The target is a plasmid stabilization system protein from Alphaproteobacteria: MTEERFEVELTQGAEDDLETIHVYLAEHRSAEAAESLLDAFLEKIHTLERYPDRGSIPKELETLGIREFRQVLLDPYRLIYRVIGSKVFILVIADGRRDMQALLERRLLAR

The starting binder is a 119-residue nanobody: QVQLVESGGGLVQPGGSLRLSCAASGSLEDIIRVGWYRQAPGEQRESVASMYMVGFTFYADSVKGRFTISRDNAKNTVALQMNSLKPEDTAVYYCHALQSRDGKSTNYWGQGTQVTVSS

The site is mostly helical. It combines acidic target residues (E15, E19, E32, E35, D39, E43, E49) with hydrophobic ones (L18, L38, L42, I45), along with H22, H46 and T47. Strand residues V8 and L10 and loop residue R5 complete it. Numbering runs sequentially along each chain, without an antibody scheme. Every structure and every effect on binding here is a computational prediction, and none is a measurement. Each candidate makes substitutions in the incumbent, the best binder so far, and is compared with it.

The first candidate is S100L, in CDR3, where the serine only grazes the target's E43 and H46. It scores far below the starting design. No reliable pose emerges, so there are no new contacts to explain the drop.

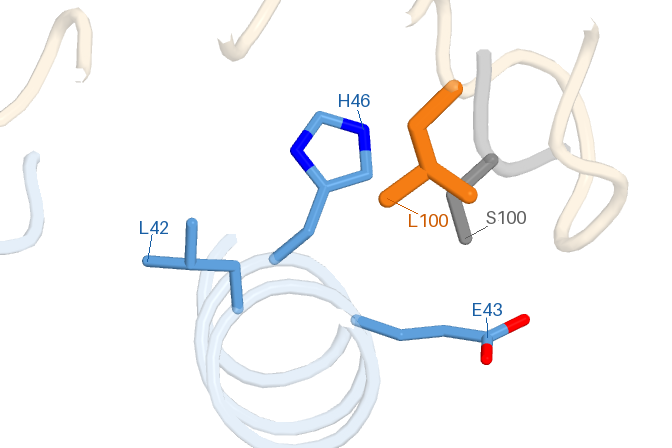
S100L near the target's L42, E43 and H46, with the old side chain in gray, the new one in orange and target residues in blue. These views use one predicted model apiece and draw its polar contacts as dashes; some don't hold up in repeat predictions, and the text doesn't count them.

S105I replaces another CDR3 serine, this one hydrogen-bonded to the target's E43. The modelled interaction gets much weaker, again without a trustworthy pose. Isoleucine has no hydroxyl, and its greasy branched side chain may sit poorly beside a carboxylate.

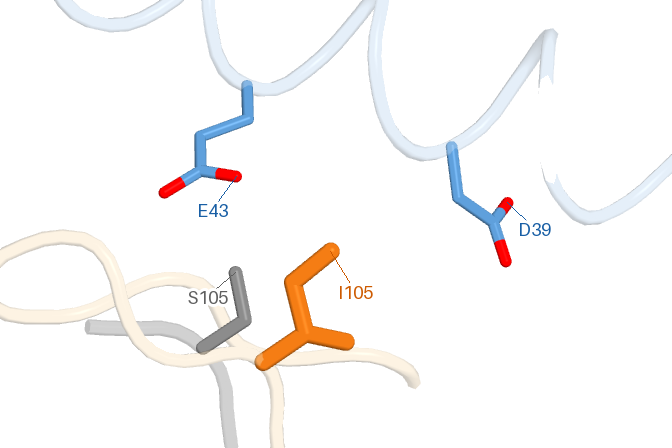
S105I with the target's D39 and E43.

In CDR2, Y52 lies against the target's L38 and L42 and hydrogen-bonds to D39. Y52F, which removes only the hydroxyl, is computed to be strongly unfavorable. The binder cannot be placed with confidence. One possibility is that a large ring next to D39 is costly unless it offers the acid a polar partner.

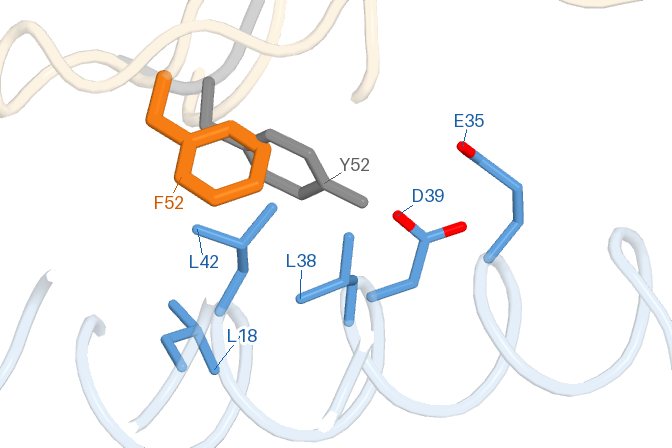
Y52F among the target's L18, E35, L38, D39 and L42.

F56S changes a CDR2 ring that rests on the target's L10, E15 and L18. It underperforms badly in silico, and its pose is uncertain. Serine probably leaves this partly hydrophobic patch uncovered, with nothing to make up for it.

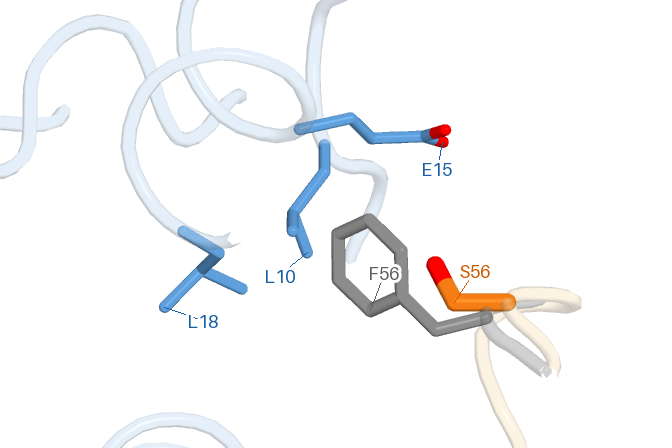
F56S with the target's L10, E15 and L18.

Next is R33K in CDR1. The arginine presses against the target's E35 and D39 and forms salt bridges with both. This candidate scores far above the starting design and becomes the incumbent. Lysine keeps the salt bridges with less close packing, so its compact charged tip may fit between the acids more easily than arginine's broad guanidinium group.

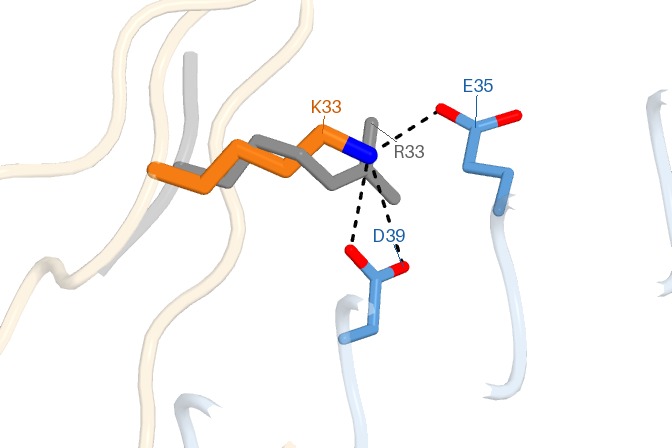
R33K with the target's E35 and D39.

S50H+S100T changes serines that, in the incumbent, make only glancing contact: CDR2's S50 with the target's E35, and S100 with E43 and H46. The pair scores about level, and neither substitution is kept. The binder's H50 still hardly reaches E35, while T100 settles against the target's H46 with no evident net benefit.

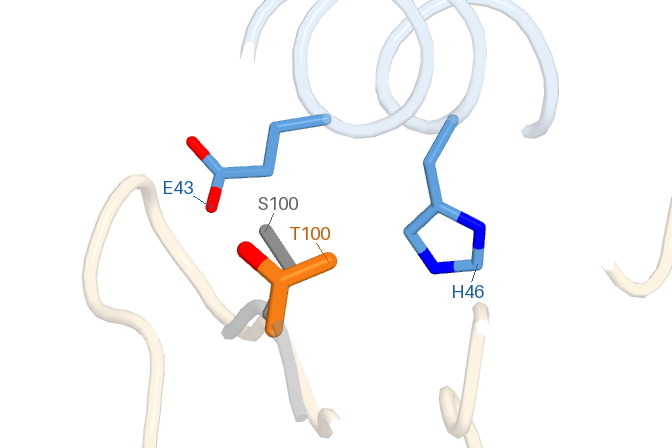
S100T with the target's E43 and H46.

D30H alters a CDR1 aspartate that forms a salt bridge with the target's R5, hydrogen-bonds to and leans on H46, and sits near the like-charged E49. The modelled interaction becomes far weaker. The new histidine finds no stable contact and the pose shifts: the binder's I32 comes off the target's L42 and E43, and its V54 leaves L10. The aspartate seems to anchor the binder's position, which would explain why the damage spreads.

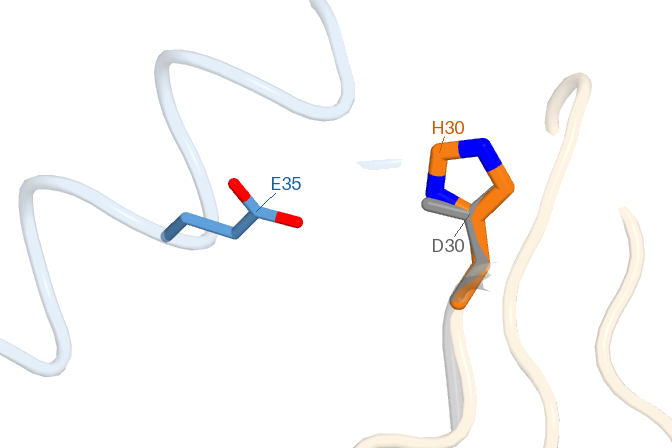
D30H, with the old binder laid onto the new pose and the target's E35 drawn.

F56E+F58R puts charges in place of two CDR2 rings. In the incumbent, F56 covers the target's E15, L18 and L38, and F58 rests on H22. The computed result is essentially unchanged, so the incumbent stays. The binder's E56 lies against the target's E15 despite their matching charge, while R58 forms a salt bridge with E19 and takes over contact with L38. Arginine may be compensating for the missing ring at 56, though the pair cannot separate the effects.

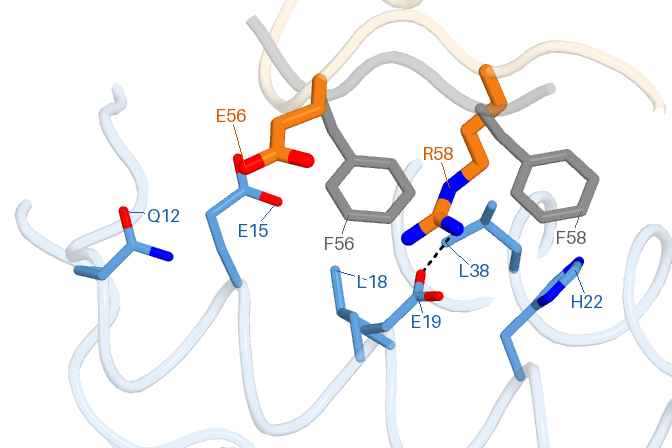
F56E+F58R among the target's Q12, E15, L18, E19, H22 and L38.

K33R+S105T changes the lysine that bridges the target's E35 and D39, along with the serine that hydrogen-bonds to E43. It scores far below the incumbent. R33 packs and pairs with D39 but misses E35, and T105 only skims E43. The earlier comparison of lysine and arginine makes position 33 a plausible culprit, but threonine's share is unknown.

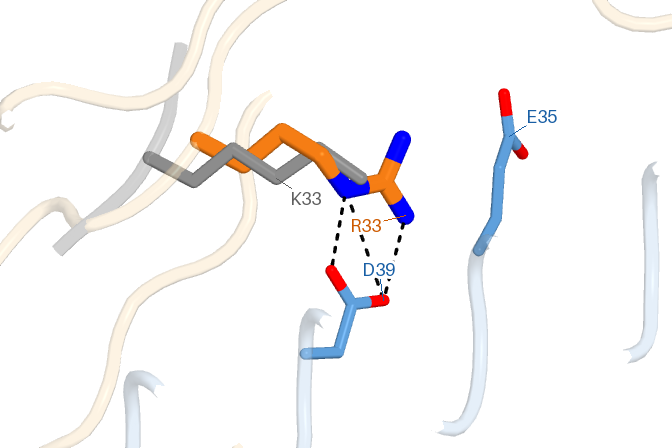
K33R with the target's E35 and D39.

L98V shortens a CDR3 leucine that lies against the target's D39. The substitution is computed to be unfavorable. Valine makes no lasting contact, and the binder also loses the packing of I32 on the target's L42 and of F56 on L18. Leucine's extra reach probably helps seat the wider interface.

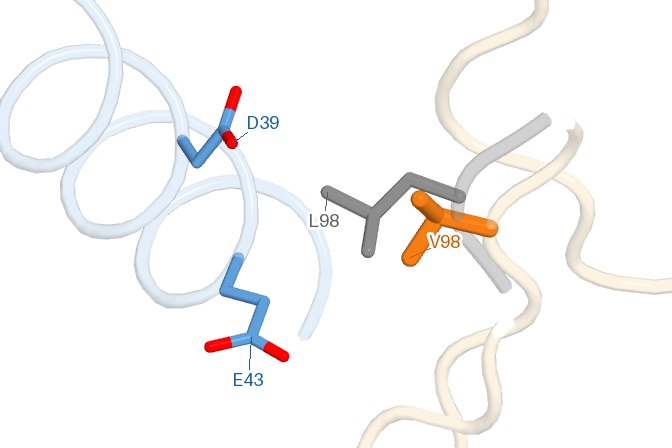
L98V with the target's D39 and E43.

E29L takes away a CDR1 glutamate that forms a salt bridge with the target's R5. The modelled interaction holds about steady, and the substitution is not adopted. Leucine just brushes the target's R5 and R50, while the backbone of the binder's S100 gains a hydrogen bond to H46. The salt bridge appears dispensable, perhaps because the neighboring D30 can also pair with R5.

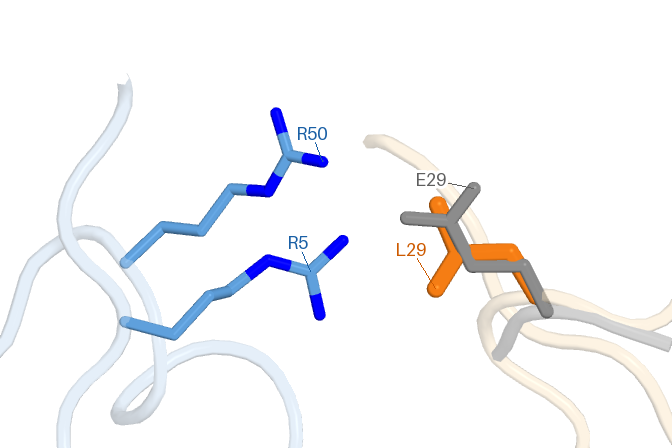
E29L with the target's R5 and R50.

F58N swaps the ring resting on the target's H22 for a small amide. It performs much like the incumbent in silico and is set aside. Asparagine hydrogen-bonds to H22, the S100 backbone again bonds to the target's H46, and the binder's F56 loses touch with E15. Histidine can accept either a packing partner or a polar one, which may make this an even trade.

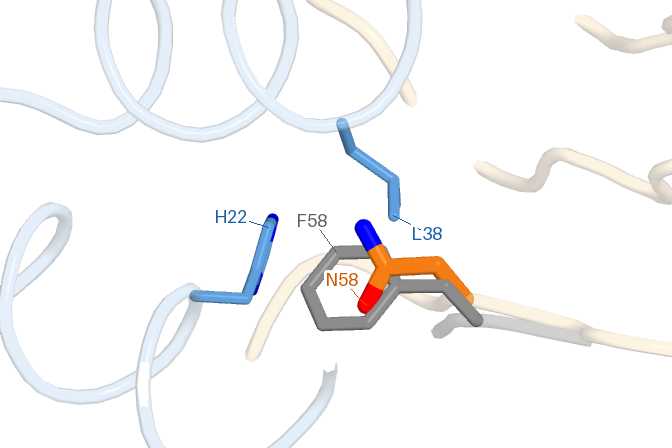
F58N with the target's H22 and L38.

M53K+S100F combines a change at a CDR2 methionine that has no consistent target contact with one at the serine grazing the target's E43 and H46. It scores above the incumbent, and both substitutions are carried forward. K53 forms a salt bridge with the target's E49, and F100 lies against E43 and H46. Either could be responsible. A flat ring may suit this surface better than the branched leucine tried earlier, but the background has changed too. The gain comes even though the binder's V54 leaves the target's L42 and S105 loses its hydrogen bond to E43, so that bond is apparently not essential.

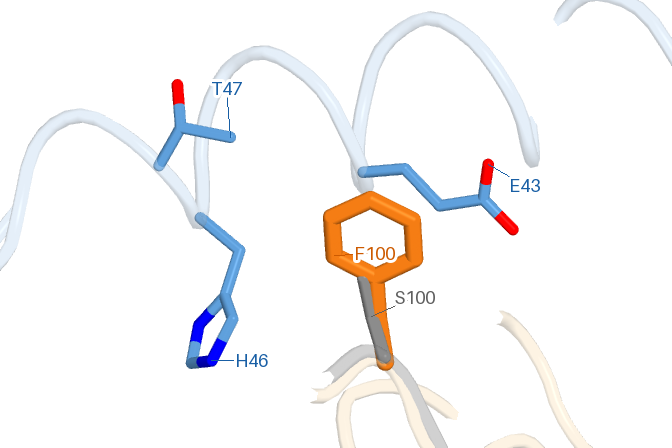
S100F with the target's E43, H46 and T47.

K33R now comes alone, replacing a lysine that forms salt bridges with the target's E35 and D39 and also packs against D39. It underperforms by a wide margin in silico. Arginine keeps both salt bridges, and elsewhere the binder's F56 loses contact with the target's L10. These contacts do not account well for so large a drop. Still, every comparison at 33 favors lysine, suggesting that shape matters here as well as charge.

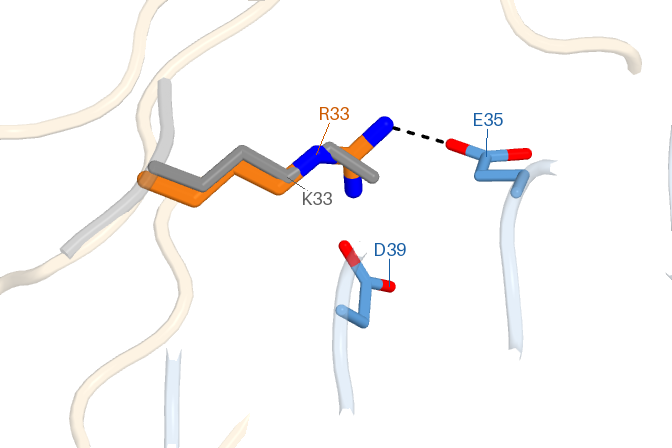
K33R beside the target's E35 and D39.

Y52A removes the ring that lies on the target's L38 and L42, together with its hydrogen bond to D39. The modelled interaction gets stronger, and this becomes the incumbent. Alanine still touches L42. The binder's K33 shifts its packing from the target's D39 to L42, and F56 trades L10 for E19. Removing bulk may let these neighbors settle more comfortably. Taken with Y52F, this suggests that the hydroxyl matters only while the ring is present, although the two were tested in different backgrounds.

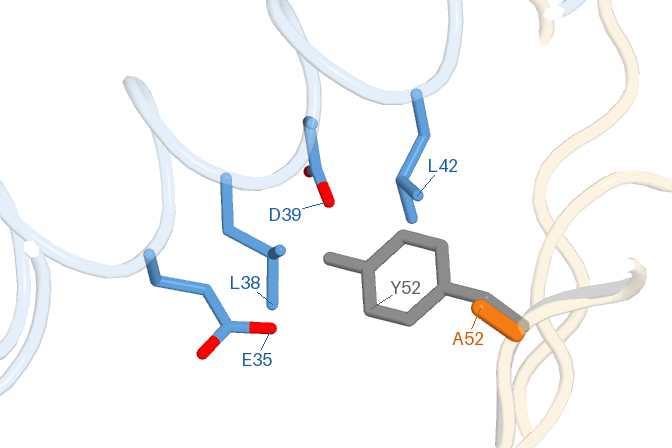
Y52A among the target's E35, L38, D39 and L42.

V34M+T57K changes one residue in CDR1 and one in CDR2, neither in steady contact with the target. The candidate scores about the same, and the incumbent is retained. The new side chains do not engage the target either, which probably explains the result. The binder's D30 is no longer close to the target's like-charged E49, to no apparent advantage.

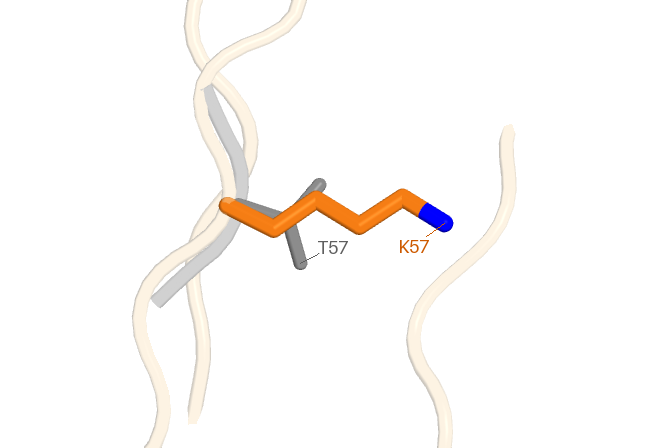
T57K, with no target residue close enough to be drawn.

The best design overall carries R33K+Y52A+M53K+S100F. It scores far above the starting nanobody, and its interface is predicted with confidence: QVQLVESGGGLVQPGGSLRLSCAASGSLEDIIKVGWYRQAPGEQRESVASMAKVGFTFYADSVKGRFTISRDNAKNTVALQMNSLKPEDTAVYYCHALQFRDGKSTNYWGQGTQVTVSS

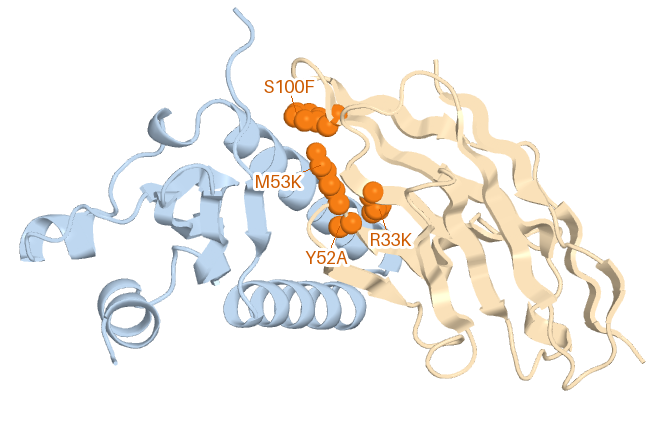
The final complex, with the target in pale blue, the binder in pale orange and side chains that differ from the start as orange spheres.

For this target, the predictions favor well-placed charges around a closely fitted hydrophobic center. The clearest preferences are lysine at binder position 33, between the target's E35 and D39, and aspartate at 30, against R5 and H46. Lysine at 53 reaches the target's E49, though it also sits near the like-charged R5, and phenylalanine at 100 covers E43 and H46. Those two are supported only as a pair.

For packing, the predictions favor a small alanine at 52 over the target's L42 and a leucine at 98, long enough to reach D39. The binder's I32 rests on L42, E43 and H46, and its V54 on V8 and L10, though neither was varied. F56 covers the target's L18, E19 and L38, and its ring was given up without predicted cost only when R58 came with it. Positions 29 and 58 look more forgiving.

The choices computed to be unfavorable are arginine at 33, histidine at 30, serine at 56 and valine at 98, along with phenylalanine at 52, leucine at 100 and isoleucine at 105 in the starting background. Several of these changes look conservative on paper, so in these models a side chain's exact size and shape count alongside its chemical class.